The target is a DUF695 domain-containing protein from *Niastella yeongjuensis*, and the binder is a nanobody, with each chain numbered sequentially.

Target sequence: MAYLILTSNHSKTNNTKHYVGGQLLTDIRILAICKYEDAPGYYLFYCGADWNEFTDTYHDSIEDAIDQAEFEFANTHSDWIFTRK

Starting nanobody: QVQLVESGGGLVQAGGSLRLACIASGRNFLSYAFAWFRQAPGKEREFVAAISASGRFKYYGESVKGRFTISRDNAKNTVYLQMNRLKPEDTAVYFCAAEYPSGYTIDDPSGEFFWGQGTQVTVSS

The two are predicted to dock like this:
């Protein structure tokens, strides 16, 4: 599992727009990558500042999830915090 | 590249229930988020419900909250809409939609919604 706290150094690229309930999601502050046993790939979770989760995307590898985050938020690739498990 | 076929529509009396199914064919069912939209004659297409790729995040339009439930069954490549306490105002063609899968989602020309052909729901008073 890995997470990333977005700072002012991580500019939105506007390459992706997330709609939840028909409304544009604008307050993503934390990204998390998780692996669950019920699927072979990795989930990228999009969270607010208090870790409340809004939505997710699904990726075949952790590298694909990290690449998606960079596609959406610039300068993120090297700032991930990896947990032991 | 994903194809969607809706089923389960029909005529039902007010207060009744229907369960719509959306069967996805093609690869990468797990990579898609899904939504249901509806369109009544002479009106714009209206958001009904959405479910994230993981299935953990579900969202509903205000007019259906508490009455409709979206779900997905990854083993059957199927998304469901359970519609309870139906009202005449729910009469519409219901469309299943799939949102772009993982990877470079915005830059893929197929990354917009993929739409089914729709299923008619008619609620009589």
């Amino acid at each position: 599992m890995a997470y990333l706290i977005l700072t002012s150094n991580h500019s939105k690229t506007n390459n992706t727009k997330h709609y939840v309930g028909g409304q544009l999601l604008t307050d993503i502050r934390i990204l998390a990558i998780c692996k669950y046993e019920d699927a072979p790939g990795y989930y990228l979770f999009y969270c607010g500042a208090d870790w409340n989760e809004f939505t997710d995307t699904y990726h075949d590898s952790i590298e694909d999830a990290i690449d998606q985050a960079e596609f959406e938020f610039a300068n993120t690739h090297s700032d991930w915090i990896f947990t032991r498990k | 590249q994903v194809q969607l076929v809706e089923s389960g529509g029909g005529l039902v009396q007010a207060g009744g229930s229907l369960r719509l199914a959306c069967i996805a064919s093609g690869r990468n069912f797990l990579s898609y988020a899904f939504a249901w939209f509806r369109q009544a004659p002479g009106k714009e297409r209206e958001f009904v419900a959405a479910i994230s790729a993981s299935g953990r995040f579900k969202y509903y339009g205000e007019s259906v909250k508490g009455r409709f439930t979206i779900s997905r069954d990854n083993a059957k490549n199927t998304v469901y809409l359970q519609m309870n306490r139906l009202k005449p105002e729910d009469t519409a063609v219901y469309f299943c939609a799939a949102e772009y899968p993982s990877g470079y989602t915005i830059d893929d020309p197929s990354g917009e919604f993929f739409w089914g052909q729709g299923t008619q729901v008619t609620v009589s008073s």

Every structure and every binding outcome described here was computed by a structure prediction model; none was measured in an assay.

## Design 1: Phe57Leu

The first mutation was Phe57Leu, in CDR2 of the binder. Phe57 lay against a run of target residues: Phe45, Glu53, Phe54, Thr55 and Asp56. For binding to the target, Phe57Leu was predicted to be beneficial, and it was carried forward. Leu57 kept Glu53, Phe54 and Thr55 but gave up Phe45 and Asp56, while the pose shifted and the binder's Ser54 moved onto Phe45. A smaller, non-aromatic side chain may simply fit this stretch better, since the gain came with fewer direct contacts.

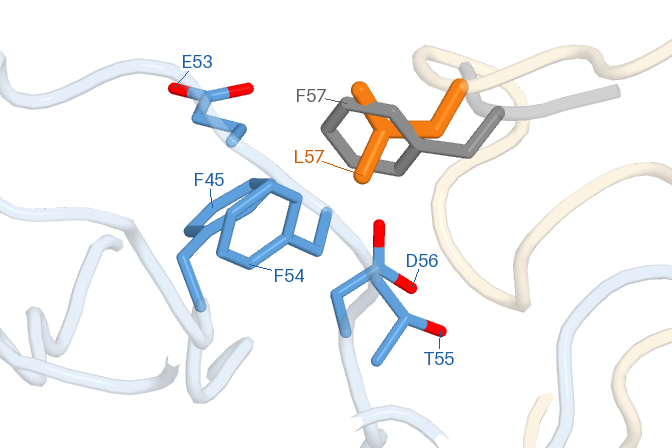
Close-up of Phe57Leu, with the old side chain in gray, the new one in orange and target residues Phe45, Glu53, Phe54, Thr55 and Asp56 in blue. Each close-up shows one of several predicted models, with close polar atoms joined by dashes; a bond that most other predictions lack is treated as absent in the text.

## Design 2: Leu57Ile/Tyr59Lys/Gly103Ala

Three mutations came together: Leu57Ile and Tyr59Lys in CDR2, and Gly103Ala in CDR3. Leu57 touched Glu53, Phe54 and Thr55; Tyr59 packed on Val20 and hydrogen-bonded to the backbone of Phe54; Gly103 only grazed Thr16. In this binder, the trio was predicted not to alter binding, so Leu57, Tyr59 and Gly103 stayed. Ile57 regained Phe45, Lys59 kept Val20 but lost the hydrogen bond, and Ala103 had no lasting contact. The pose also shifted, and Arg56 formed a salt bridge with the target's Asp38. Gains and losses may have cancelled, but the combination cannot show what each mutation did.

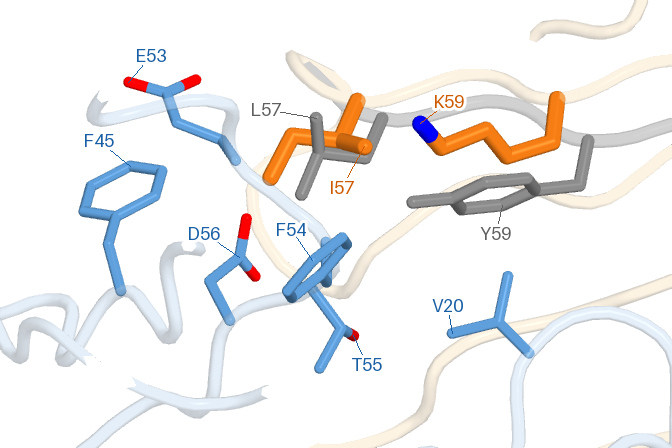
Close-up of Leu57Ile and Tyr59Lys, with target residues Val20, Phe45, Glu53, Phe54, Thr55 and Asp56.

## Design 3: Ala53Thr

Ala53Thr placed a larger, polar side chain in CDR2. Ala53 hydrogen-bonded through its backbone to the target's Asp56 and packed on Thr57. The binder bearing Ala53Thr was predicted to engage the target less tightly than the best design so far, so Ala53 was retained. Yet Thr53 kept the backbone bond, added side-chain hydrogen bonds to Asp56 and its backbone, and packed on Asp56 and Tyr58. The contacts do not explain the loss; the pose had shifted, and any cost may lie there.

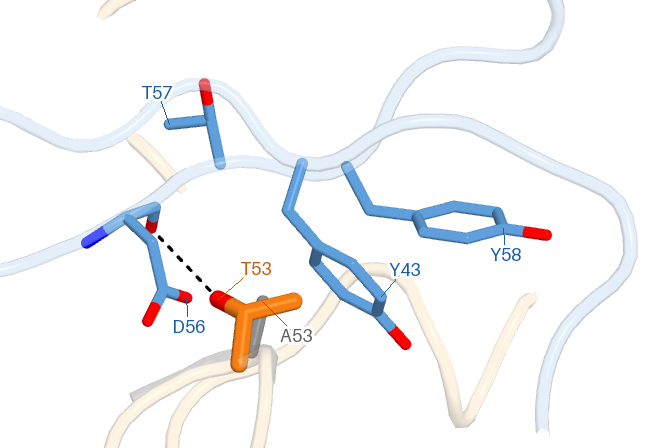
Close-up of Ala53Thr, with target residues Tyr43, Asp56, Thr57 and Tyr58.

## Design 4: Leu30Phe/Pro101Val/Ser102Asn

This design joined Leu30Phe in CDR1 to Pro101Val and Ser102Asn in CDR3. Leu30 packed on the target's Tyr58, Pro101 packed on Thr57, and Ser102 made only slight contact with Asn15 and Thr16. Introduce Leu30Phe/Pro101Val/Ser102Asn and what you get, by prediction, is a decline in binding. All three were dropped. The model did not settle on a reliable placement for the altered binder, so no new contacts can be read, and the blame cannot be assigned to any one mutation.

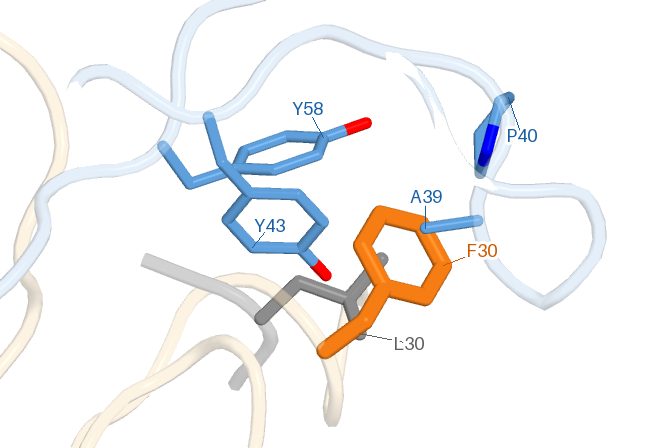
Close-up of Leu30Phe, with target residues Ala39, Pro40, Tyr43 and Tyr58.

## Design 5: Tyr59Val

Tyr59Val tested position 59 of CDR2 alone. Tyr59 packed on the target's Val20 and hydrogen-bonded to the backbone of Phe54. The predicted binding call for Tyr59Val against the target was a loss, and Tyr59 remained. Again the model offered no trustworthy pose from which to read contacts. Valine is small and has no polar group in its side chain, so it could replace neither the reach nor the hydrogen bond of tyrosine, which is a plausible reason for the decline.

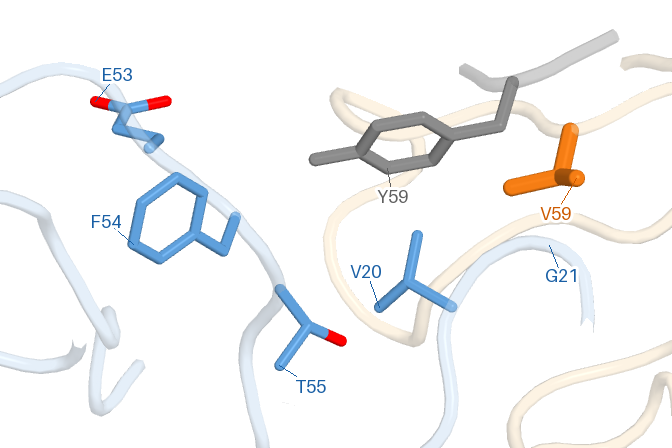
Close-up of Tyr59Val, with target residues Val20, Gly21, Glu53, Phe54 and Thr55.

## Design 6: Ser31His

Ser31His changed a CDR1 residue at the edge of the interface, where Ser31 made only slight contact with the target's Tyr58. Following Ser31His, the target was predicted to be bound better than by the best design so far, and His31 was carried forward. It packed on Tyr58 and hydrogen-bonded to Asp60, although the binder's Pro101 lost its contact with Thr57. Histidine brings both an aromatic ring and polar groups, which probably suits a tyrosine beside an acidic residue.

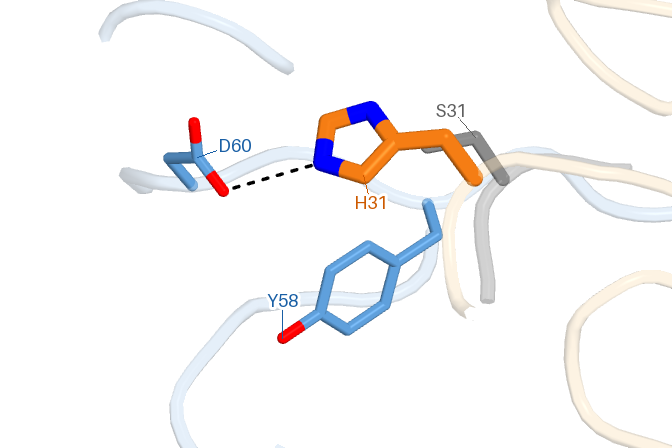
Close-up of Ser31His, with target residues Tyr58 and Asp60.

## Design 7: Glu99Arg

Glu99Arg reversed a charge in CDR3. Glu99 had no steady contact with the target. For binding to the target, Glu99Arg was predicted to be neutral, and Glu99 was kept. Arg99 made only slight contact with Tyr19; the pose shifted, and the binder's framework residue Phe47 came to rest on Gly21. With so little contact before or after, the charge at this position probably matters little.

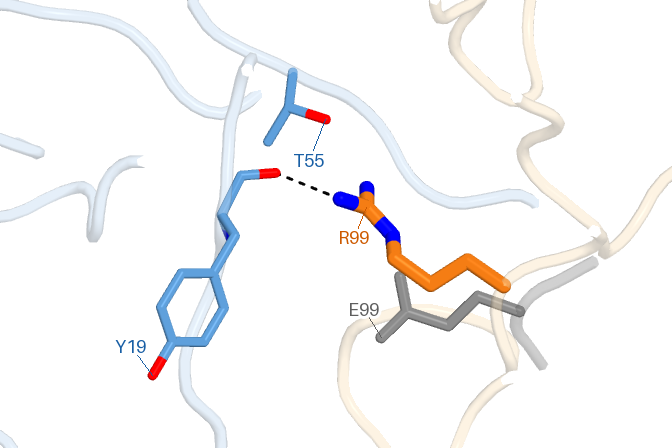
Close-up of Glu99Arg, with target residues Tyr19 and Thr55.

## Design 8: Ser52Asn

Ser52Asn exchanged one polar CDR2 side chain for a larger one. Ser52 hydrogen-bonded to the target's Asp56. In this binder, Ser52Asn was predicted to reduce binding by a large margin, so Ser52 stayed. Asn52 still hydrogen-bonded to Asp56, so the listed contacts do not account for the drop. The extra size of asparagine may be poorly tolerated here, but that is only an inference.

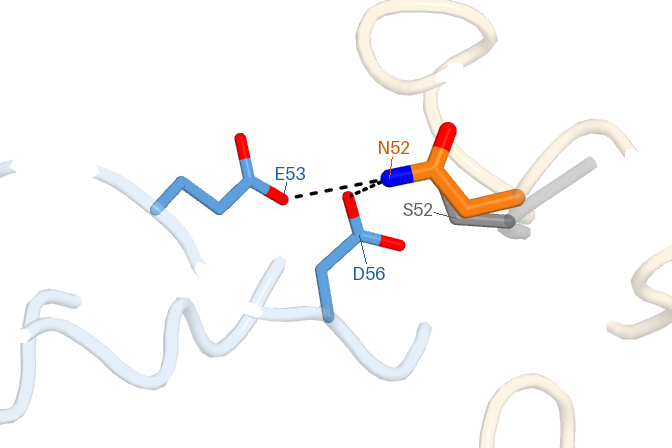
Close-up of Ser52Asn, with target residues Glu53 and Asp56.

## Design 9: Asp107Phe

Asp107Phe replaced an acidic CDR3 residue with a large aromatic one. Asp107 packed on the target's Val20 and Gly21 and hydrogen-bonded to the backbone of Gly21. The binder bearing Asp107Phe was predicted to engage the target as tightly as the best design so far, which kept Asp107. Phe107 lost the hydrogen bond and packed on Tyr19 and Val20. The lost bond probably contributed little.

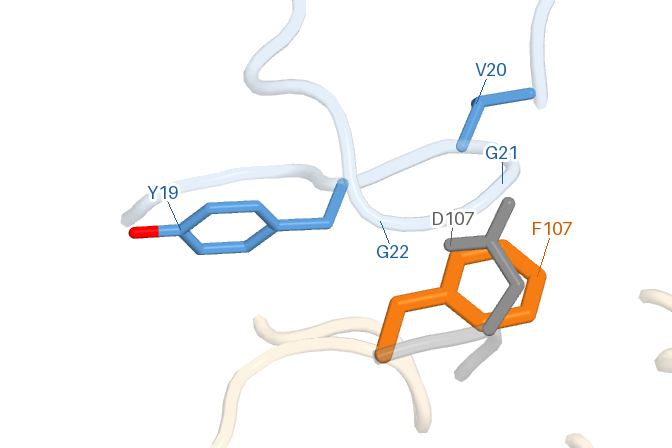
Close-up of Asp107Phe, with target residues Tyr19, Val20, Gly21 and Gly22.

## Design 10: Thr105Ile

Thr105Ile made a CDR3 side chain more hydrophobic. Thr105 packed on the target's Tyr19. Introduce Thr105Ile and what you get, by prediction, is no shift in binding; Thr105 was retained. Ile105 had no lasting contact with the target, which suggests that the threonine's touch on Tyr19 was worth little.

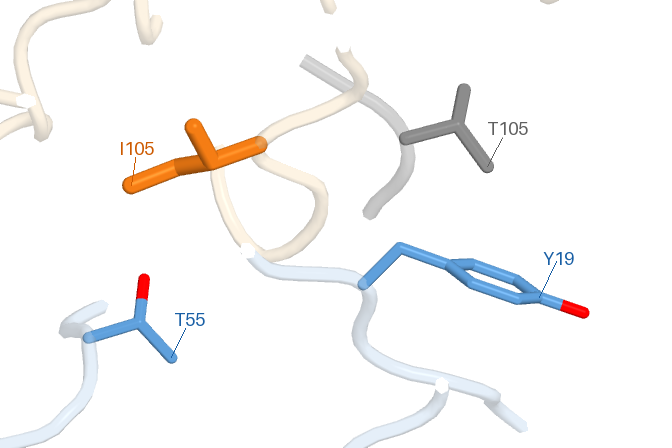
Close-up of Thr105Ile, with the old binder laid onto the new pose and target residues Tyr19 and Thr55.

## Design 11: Leu57Tyr

Leu57Tyr returned an aromatic ring to position 57 in CDR2, this time with a hydroxyl group. Leu57 packed on the target's Glu53, Phe54 and Thr55. The predicted binding call for Leu57Tyr against the target was a loss, so Leu57 stayed. Tyr57 touched more of the target, adding Phe45, Asp56 and a hydrogen bond to Glu53. Meanwhile Ser54 lost Phe45 and Arg56 lost Tyr36. The bulky ring may have disturbed these neighbors, in keeping with the earlier preference for leucine over phenylalanine.

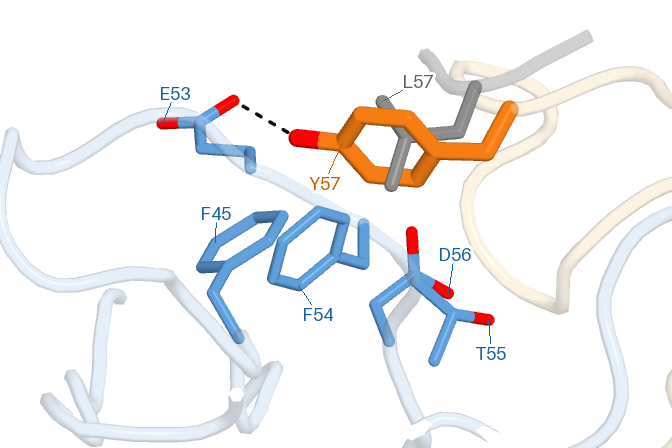
Close-up of Leu57Tyr, with target residues Phe45, Glu53, Phe54, Thr55 and Asp56.

## Design 12: Gly103Tyr

Gly103Tyr put a large aromatic side chain where CDR3 had none. Gly103 made only faint contact with the target's His18, Thr55, Asp56 and Thr57. Following Gly103Tyr, the target was predicted to be bound as well as by the best design so far, and Gly103 was kept. Tyr103 only skimmed Gln68 and Phe71, while Pro101 packed on Thr57. The added bulk probably found too little surface to matter.

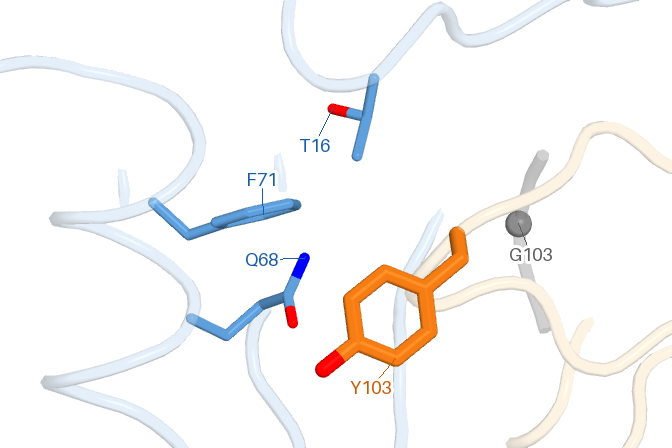
Close-up of Gly103Tyr, with the old binder laid onto the new pose and target residues Thr16, Gln68 and Phe71.

## Design 13: Leu30Tyr

Leu30Tyr revisited CDR1, where Leu30 packed on the target's Tyr58. For binding to the target, Leu30Tyr was predicted to be neutral, and Leu30 remained. Tyr30 kept Tyr58 and spread onto Ala39 and Pro40. Why the wider contact brought no gain is not clear from the model. The result does show that an aromatic residue can be tolerated at this position.

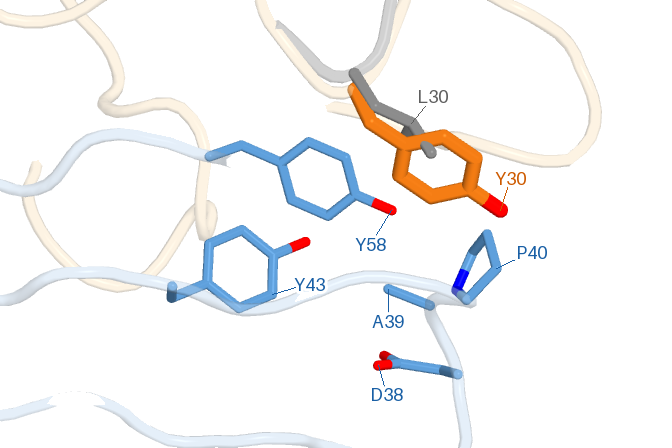
Close-up of Leu30Tyr, with target residues Asp38, Ala39, Pro40, Tyr43 and Tyr58.

## Design 14: Asp107Glu

Asp107Glu kept the negative charge in CDR3 but lengthened the side chain. Asp107 packed on the target's Val20 and Gly21 and hydrogen-bonded to the backbone of Gly21. In this binder, Asp107Glu was predicted not to alter binding, so Asp107 stayed. Glu107 packed only on Tyr19. As with phenylalanine, losing the hydrogen bond carried no visible cost, so this position is probably permissive.

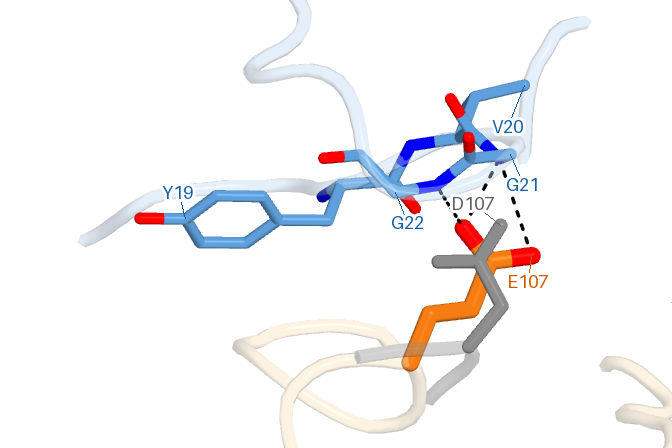
Close-up of Asp107Glu, with target residues Tyr19, Val20, Gly21 and Gly22.

## Design 15: Arg56Met

Arg56Met removed a positive charge from CDR2. Arg56 packed on the target's Tyr36 and Phe45. The binder bearing Arg56Met was predicted to engage the target as tightly as the best design so far, in which Arg56 was retained. Met56 packed on the same two aromatic residues, so contact with them probably mattered more than charge.

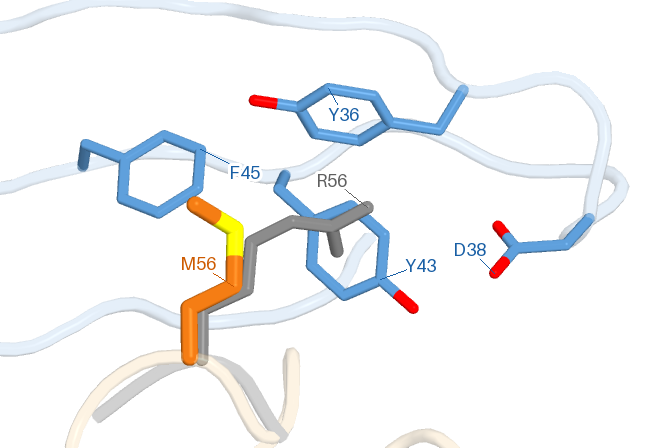
Close-up of Arg56Met, with target residues Tyr36, Asp38, Tyr43 and Phe45.

## Design 16: Ser54Met

Ser54Met replaced a small polar CDR2 residue with a long hydrophobic one. Ser54 packed on the target's Tyr43 and Phe45 and hydrogen-bonded to Asp56 through both backbone and side chain. Introduce Ser54Met and what you get, by prediction, is a decline in binding; Ser54 was kept. Met54 added Tyr36 and held the backbone bond but lost the side-chain one, and Arg56 lost Tyr36. Greater size and lost polarity are both possible reasons.

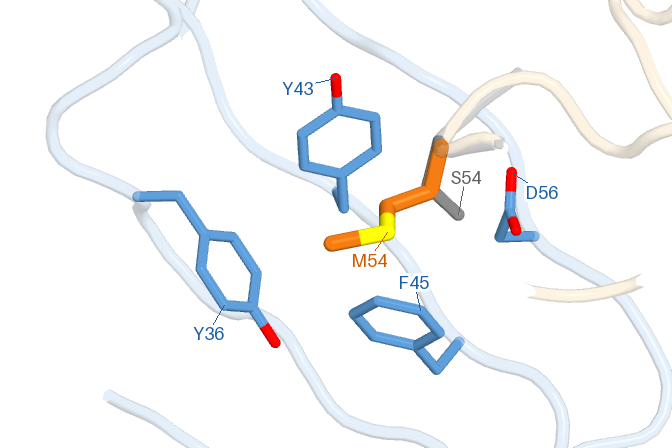
Close-up of Ser54Met, with target residues Tyr36, Tyr43, Phe45 and Asp56.

## Design 17: Arg56His

Arg56His tried a smaller, aromatic side chain at position 56 in CDR2. Arg56 packed on the target's Tyr36 and Phe45. The predicted binding call for Arg56His against the target was no change, and Arg56 stayed. His56 packed on the same pair. Like methionine, histidine probably sufficed because it preserved those contacts.

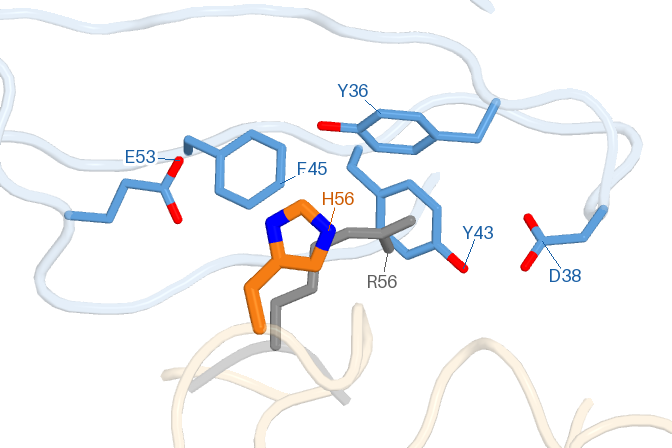
Close-up of Arg56His, with target residues Tyr36, Asp38, Tyr43, Phe45 and Glu53.

## Design 18: Ser54Thr

Ser54Thr was a modest change in CDR2, adding one methyl group while keeping the hydroxyl. Ser54 packed on the target's Tyr43 and Phe45, with backbone and side-chain hydrogen bonds to Asp56. Following Ser54Thr, the target was predicted to be bound far worse than by the best design so far, so Ser54 remained. Thr54 kept all of those contacts and also packed on Asp56, so the contacts do not explain the fall. Since methionine also lost ground, added size may be the shared problem.

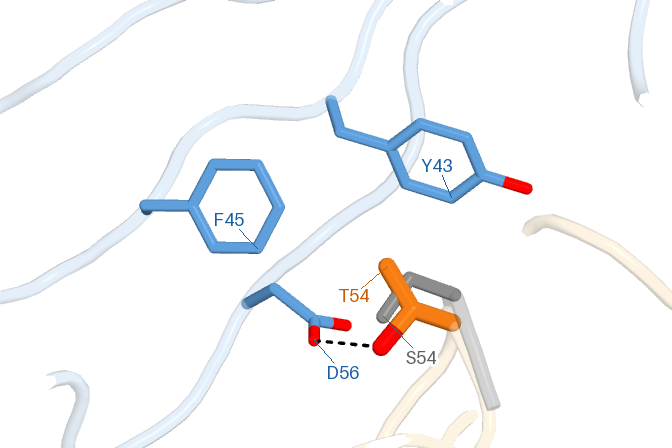
Close-up of Ser54Thr, with target residues Tyr43, Phe45 and Asp56.

## Design 19: Ala53Thr/Ser102Gly/Ile106Val

Ala53Thr returned in CDR2, now with Ser102Gly and Ile106Val in CDR3. Ala53 hydrogen-bonded through its backbone to the target's Asp56, Ser102 lightly touched Asp56, Thr57 and Tyr58, and Ile106 had no steady contact. For binding to the target, Ala53Thr/Ser102Gly/Ile106Val was predicted to be beneficial, and all three were carried forward. Thr53 added a side-chain hydrogen bond to Asp56, Gly102 hydrogen-bonded through its backbone to Gln68, and His31 gained a hydrogen bond to the backbone of Tyr58. Val106 still touched nothing steadily. The new polar contacts may have helped, but the credit cannot be divided among the mutations.

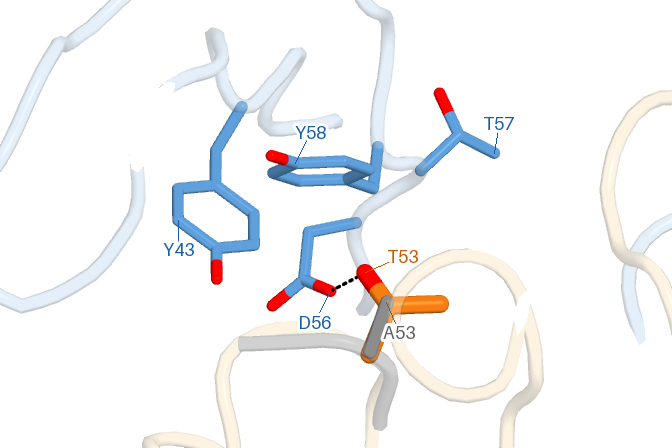
Close-up of Ala53Thr, with target residues Tyr43, Asp56, Thr57 and Tyr58.

## The best design overall

The last design was the best overall, and was predicted to bind far better than the starting nanobody. It carries Ser31His, Ala53Thr, Phe57Leu, Ser102Gly and Ile106Val, and the model had moderate confidence in its interface.

Final sequence: QVQLVESGGGLVQAGGSLRLACIASGRNFLHYAFAWFRQAPGKEREFVAAISTSGRLKYYGESVKGRFTISRDNAKNTVYLQMNRLKPEDTAVYFCAAEYPGGYTVDDPSGEFFWGQGTQVTVSS

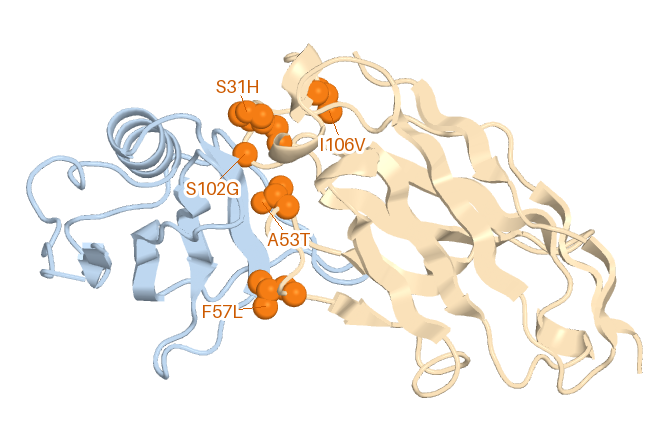
The whole final complex, with the target in pale blue, the binder in pale orange and the side chains that differ from the start as orange spheres.

## What this target wants from a binder

The predictions favor a CDR2 built closely around the target's Asp56. Small serines suit positions 52 and 54: every larger replacement tried there was predicted to weaken binding, even when the hydrogen bonds survived. Position 57 favors leucine, packed on Glu53, Phe54 and Thr55, over phenylalanine or tyrosine; isoleucine held level, but only alongside other mutations. At position 59, tyrosine is a sound choice and valine one to avoid, while lysine was tested only in company.

In CDR1, histidine at position 31 is favored, reaching Tyr58 and Asp60. Position 30 accepts leucine or tyrosine against Tyr58. Position 56 tolerates arginine, methionine or histidine, all able to pack on Tyr36 and Phe45.

CDR3 looks more forgiving at positions 99, 103, 105 and 107, where the single mutations tried changed little. Threonine at position 53 remains uncertain: it was unfavorable alone, yet part of a favorable trio in a later background. The broader lesson is that more contacts did not reliably mean better predicted binding, so bulk should be added near Asp56 only with caution.